# Mutations in a nanobody designed against ribosomal protein uS8

The target was small ribosomal subunit protein uS8 from Candidatus Jorgensenbacteria.

Target sequence: MYLNFLTKIKNARAAGRKTLRTGYGRMELAIAEELCQAGFLDKIELKGKPLKKELEIFLKGKRQIRGFKFFSKPSVKNYCGYRKLPSIKSGYGLLILSTSKGIKNGEMAKKEKVGGQLLFGVW

Starting nanobody, numbered sequentially rather than by an antibody scheme: DVQLVESGGGLVHPGGSLRLSCAASGRTSGYKFMGWFRQAPGKDREFVAAISSNAYLMYYADSVQGRFTISRDNDKNSVYLQMNSLKPEDTAVYYCAAFRGPDFDSEYVPDAYWGRGTQVTVSS

All structures and outcomes described here were computed, and none was measured experimentally.

## Y56V+M58L+S106T

In the binder's CDR2, Y56 lay against target C36 and Q37 and formed a backbone hydrogen bond with I44, while M58 paired with the backbone of target I44 and L46. S106 in CDR3 made no consistent contact. The candidate was predicted to bind more tightly than the starting design, and all three mutations were kept.

V56 retained target C36, L58 added target K43, and the backbone pairing survived. Binder N54 gained a hydrogen bond to target Q37, perhaps given room by the smaller valine, although no mutation was tested alone.

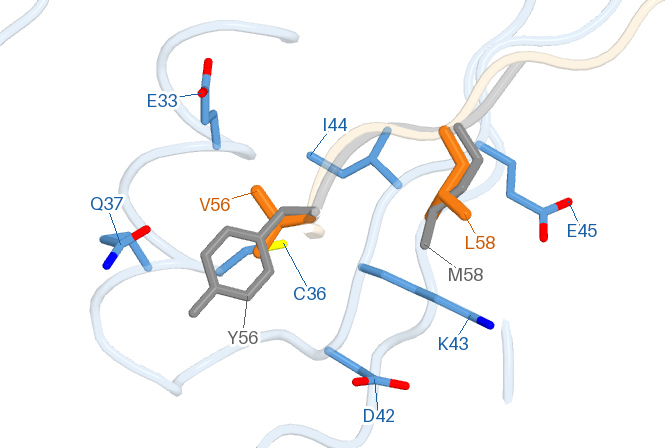
Y56V and M58L near target C36, Q37, K43 and I44, with old side chains gray, new ones orange and target residues blue. These views use one predicted model apiece and draw its polar contacts as dashes; the text goes by what most predictions agree on, which may be fewer bonds.

## V56I+R100N

Binder V56 touched target C36 and paired with I44, whereas R100 in CDR3 had no regular partner. Predicted binding was essentially unchanged, and neither mutation was adopted.

I56 additionally reached target Q37 and I44, and binder D103 formed a salt bridge with target R26. Binder K32 and N54 lost their bonds to target E33, so gains and losses may have cancelled.

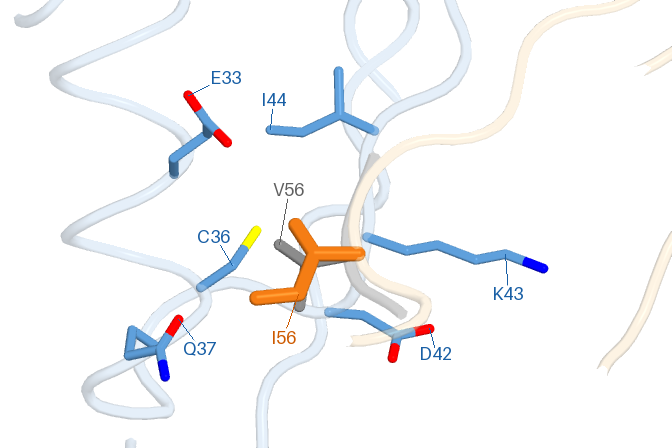
V56I beside target C36, Q37 and I44.

## V56D+L57Y+D105E

Binder V56 rested on target C36, L57 lay against target E33 and I44, and D105 in CDR3 formed a salt bridge with target K53. This combination fell far behind the best design so far in the prediction.

No reliable complex emerged. A charge beside target C36 or a bulky ring at binder position 57 could have disrupted the packing, but the cause remained unresolved.

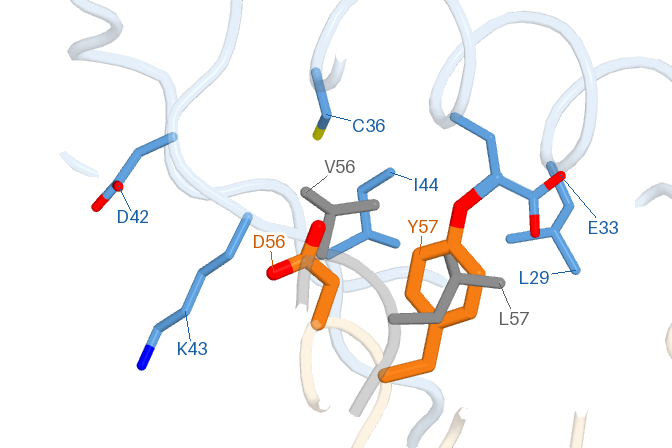
V56D and L57Y with target L29, E33, C36 and I44.

## L58G+D105F

Binder L58 touched target K43 while pairing with I44 and L46, and D105 was salt-bridged to target K53. The mutations were predicted to weaken binding and were dropped.

G58 kept the backbone bonds but lost the side-chain contact, and F105 settled against target L46 and K53. That packing may not have offset the missing salt bridge and glycine's greater flexibility.

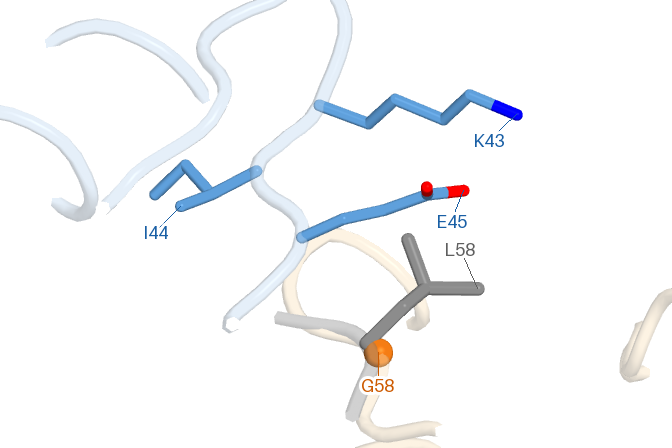
L58G alongside target K43, I44 and E45.

## G101N

G101, in the binder's CDR3, had no lasting contact with the target. Its replacement came out ahead in the prediction, giving a new best design so far.

N101 also stayed clear of the target. However, binder L57 regained target L29, framework Y60 paired with the backbone of target L46, and D62 met target G48, while N54 lost its bond to target E33. Replacing glycine may have restrained the loop and helped indirectly.

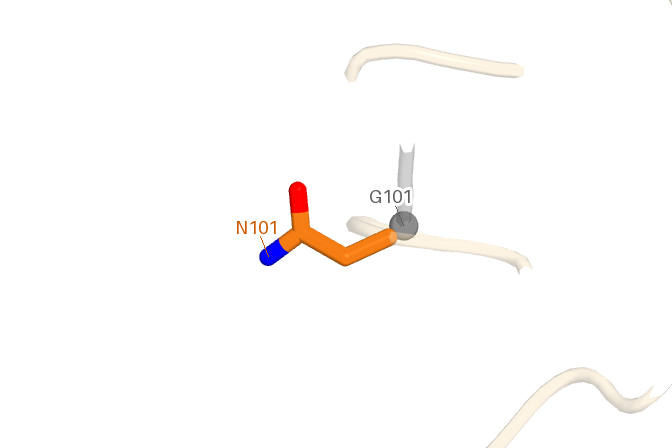
G101N, with no target residue near enough to be drawn.

## L58V+F104S

Binder L58 paired with the backbone of target I44 and L46, and F104 in CDR3 also leaned on that leucine. The candidate underperformed severely in silico.

The binder could not be placed with confidence. Serine would have removed a large hydrophobic surface, although valine's share of the loss was unknown.

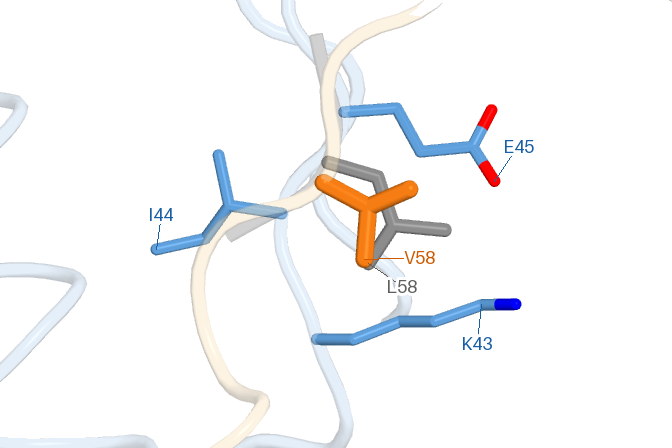
L58V next to target K43, I44 and E45.

## D105N+E107T

In the binder's CDR3, D105 only grazed target Y24, P50 and L51, while E107 formed a salt bridge with target K53. Together, the mutations were predicted to weaken binding, and neither was retained.

Neither new residue held onto the target, and binder Y59, Y60 and D62 lost contacts as well. Removing the acidic partner of target K53 plausibly loosened this region.

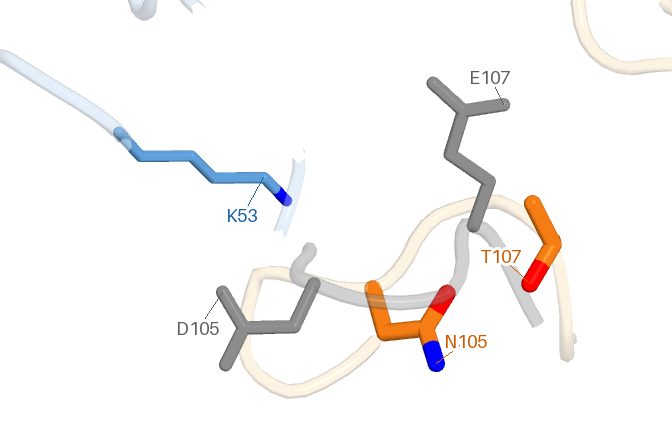
D105N and E107T near target K53, with the old binder superimposed on the new pose.

## F104D

Binder F104 rested against target L46. With aspartate in its place, the nanobody was predicted to bind more weakly.

D104 found no stable partner, and binder L57 and Y59 lost target L29 and K53, respectively. New contacts with target E33 and E45 apparently did not compensate for replacing a hydrophobic ring with a short, charged group.

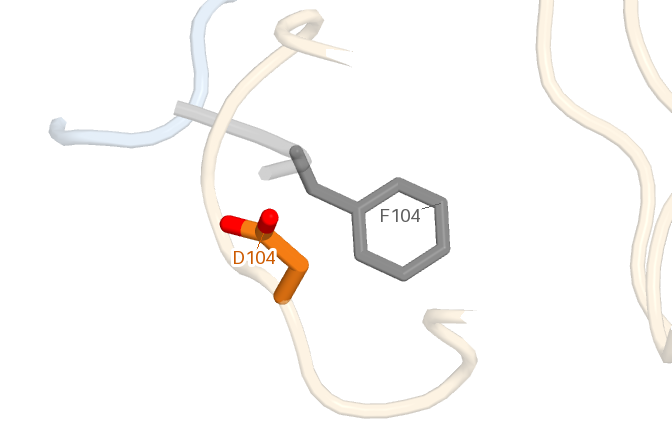
F104D, with the old binder overlaid on the new pose and no target residue within drawing range.

## F104Y

The same binder phenylalanine, lying against target L46, next acquired a hydroxyl group. This candidate came out behind in the prediction, so F104 remained.

Y104 still touched target L46, but the backbone bond from binder Y60 to that residue disappeared, as did contacts with target G48 and K53. The hydroxyl may have been awkward to accommodate, shifting the binder.

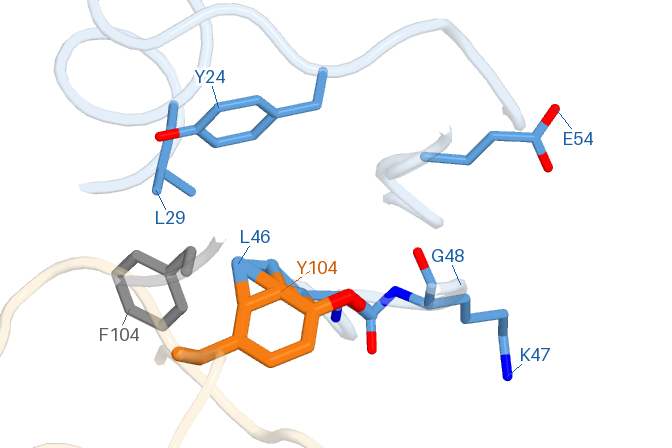
F104Y among target Y24, L29, L46 and G48.

## L57I+D105N

Binder L57 lay against target L29 and I44, and D105 brushed target Y24, P50 and L51. The candidate outperformed the best design so far in silico and replaced it.

I57 contacted target L29 and E33, and binder N54 recovered its hydrogen bond to E33. N105 remained peripheral, suggesting that isoleucine's fit against the target helix mattered more. D105N could evidently be accommodated when binder E107 was present.

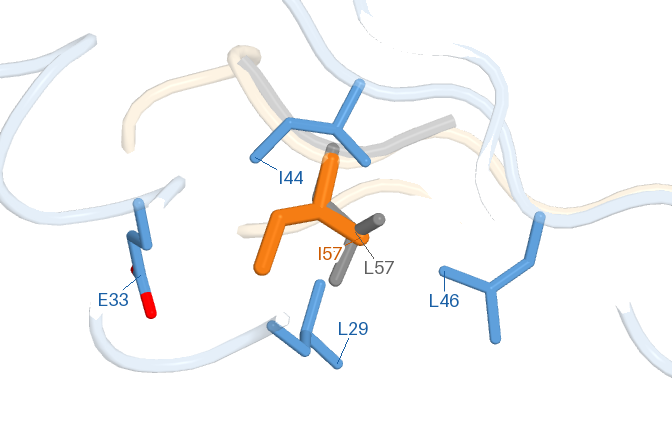
L57I with target L29, E33, I44 and L46.

## I57L+F104V

Binder I57 touched target L29 and E33, while F104 now spanned target Y24, L29 and L46. The pair was predicted to weaken binding greatly and was discarded.

L57 lay against target E33 and I44, and V104 met only target K53, so neither covered L29. Valine was probably too small to stand in for the ring.

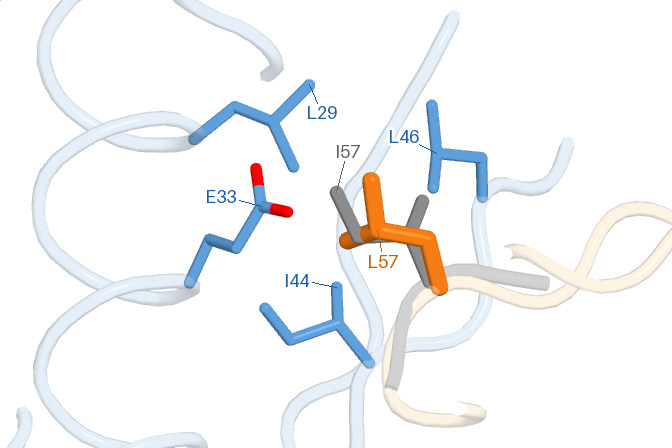
I57L near target L29, E33 and I44.

## V56S+I57F+F104Y

Binder V56 sat on target C36, I57 on target L29 and E33, and F104 on target Y24, L29 and L46. In the prediction, the candidate came out far behind.

Its placement on the target was uncertain. F104Y had already been unfavorable alone, and a polar residue at 56 or a ring at 57 may have compounded the loss.

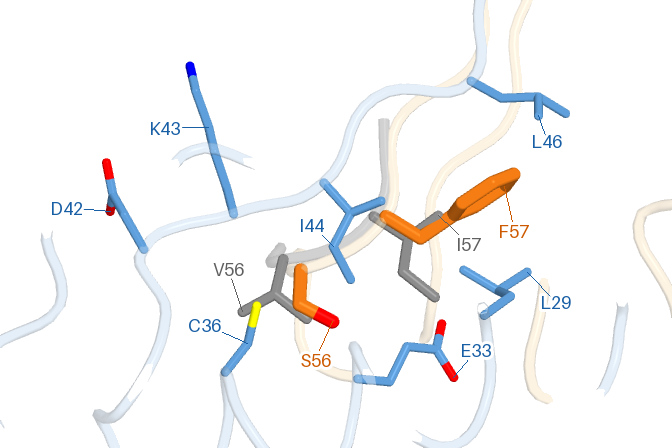
V56S and I57F with target L29, E33, C36 and I44.

## I57L

Binder I57, in contact with target L29 and E33, was returned to leucine with no other change. The nanobody was predicted to bind more weakly, and isoleucine stayed.

L57 kept those contacts and added target I44, but binder N54 lost its hydrogen bond to target E33. This isolated a preference for isoleucine, whose β-branched shape may have positioned CDR2 better.

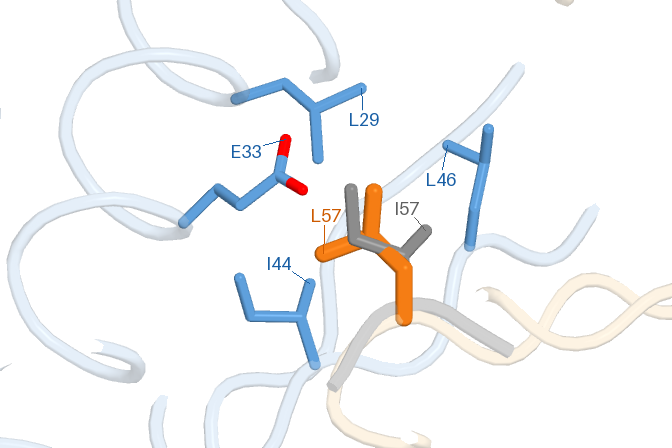
I57L amid target L29, E33, I44 and L46.

## G30R+K32R

In the binder's CDR1, G30 had no persistent contact, and K32 formed a salt bridge with target E33. The mutations were predicted to strengthen binding, and both were carried forward.

R32 preserved the bridge, while R30 did not engage the target. Binder Y60, D62 and E107 gained contacts with the target's G48–K53 loop, although L58 and Y59 lost others. Arginine's guanidinium group may have suited target E33 better, but the two mutations were not separated.

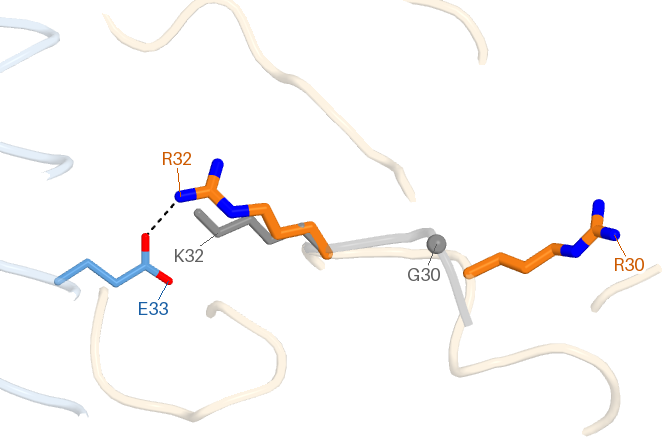
G30R and K32R with target E33.

## R32E+I57V+E107V

Binder R32 was salt-bridged to target E33, I57 touched target L29 and E33, and E107 lay against target P50 and bridged to K53. The candidate was predicted to bind much more weakly.

V57 kept its contacts, but E32 and V107 disengaged, and binder Y60 lost its backbone bonds. The broken salt bridges, with possible repulsion between binder E32 and target E33, were the likely cause.

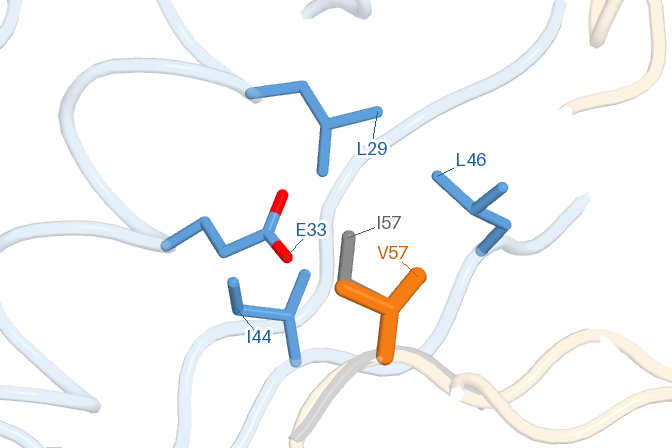
I57V beside target L29, E33 and I44.

## N54F+V56P+F104N

Binder N54 hydrogen-bonded to target E33 and Q37, V56 touched target C36 and paired with I44, and F104 covered target Y24, L29 and L46. These mutations lagged far behind in the prediction.

No credible binding mode was found. Each mutation could have contributed: phenylalanine lacks asparagine's polar groups, proline constrains the backbone, and asparagine offers little hydrophobic surface.

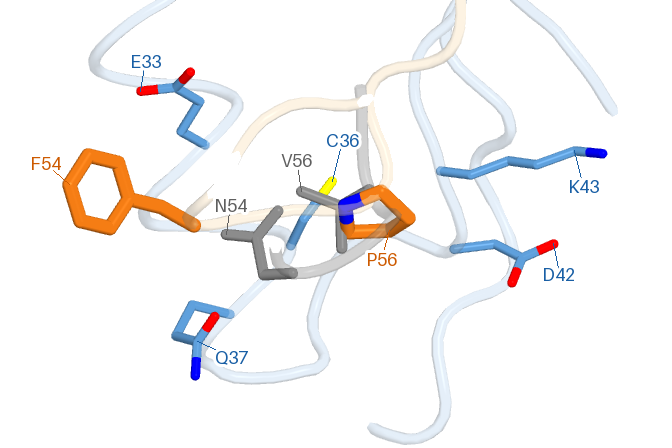
N54F and V56P near target E33, C36 and Q37.

## N54H+F104H+E107Y

Binder N54 bonded to target E33 and Q37, F104 rested on target Y24, L29 and L46, and E107 engaged target P50 and K53. The candidate underperformed by a wide margin in silico.

H54 touched target Q37 without hydrogen bonding, H104 lost target L29, and Y107 made no dependable contact. The rings apparently preserved neither the polar bonds nor the full hydrophobic coverage.

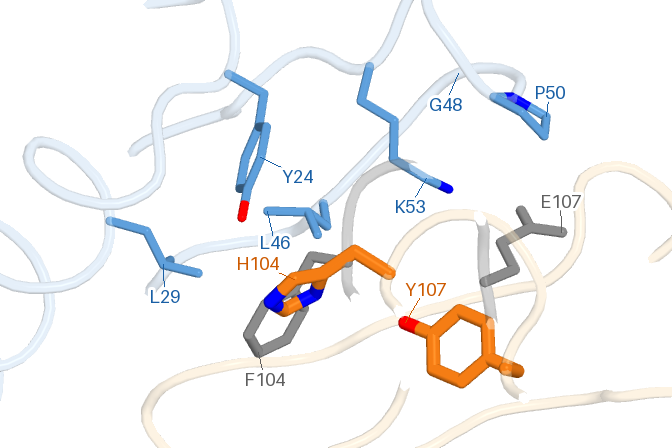
F104H and E107Y with target Y24, L29, L46, P50 and K53.

## Final design

The best design overall combined G30R+K32R+Y56V+L57I+M58L+G101N+D105N+S106T. It had a confidently modelled interface and was predicted to bind far more tightly than the starting nanobody.

Final sequence: DVQLVESGGGLVHPGGSLRLSCAASGRTSRYRFMGWFRQAPGKDREFVAAISSNAVILYYADSVQGRFTISRDNDKNSVYLQMNSLKPEDTAVYYCAAFRNPDFNTEYVPDAYWGRGTQVTVSS

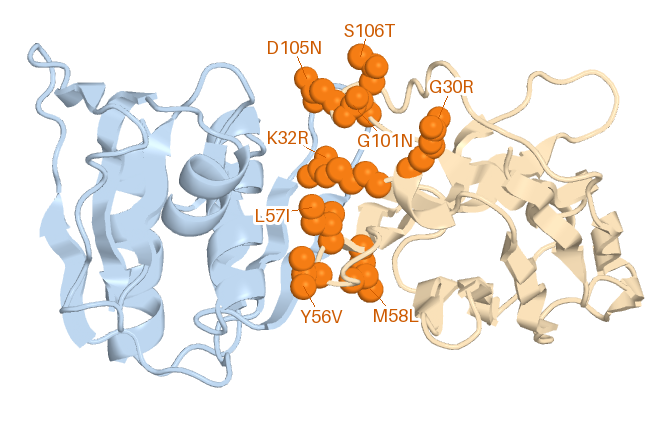
The final complex, with the target pale blue, the binder pale orange and side chains that differ from the start as orange spheres.

The predictions favored a binder whose backbone at positions 56, 58 and 60 paired with target I44 and L46. They supported aliphatic side chains along this stretch: valine or isoleucine at 56 against target C36, isoleucine at 57 against target L29 and E33, and leucine at 58. Phenylalanine at binder 104 covered target Y24, L29 and L46, and every candidate that replaced it fell behind, even with tyrosine.

Around this core, the predictions favored a basic residue at binder 32 for target E33, asparagine at 54 for target E33 and Q37, and glutamate at 107 for target K53. Asparagine at binder 101 helped without touching the target. The changes to avoid were replacing F104 and, on the less direct evidence of combined mutations, removing the salt bridges or putting polar residues or proline at 56, or aromatic rings at 54 or 57.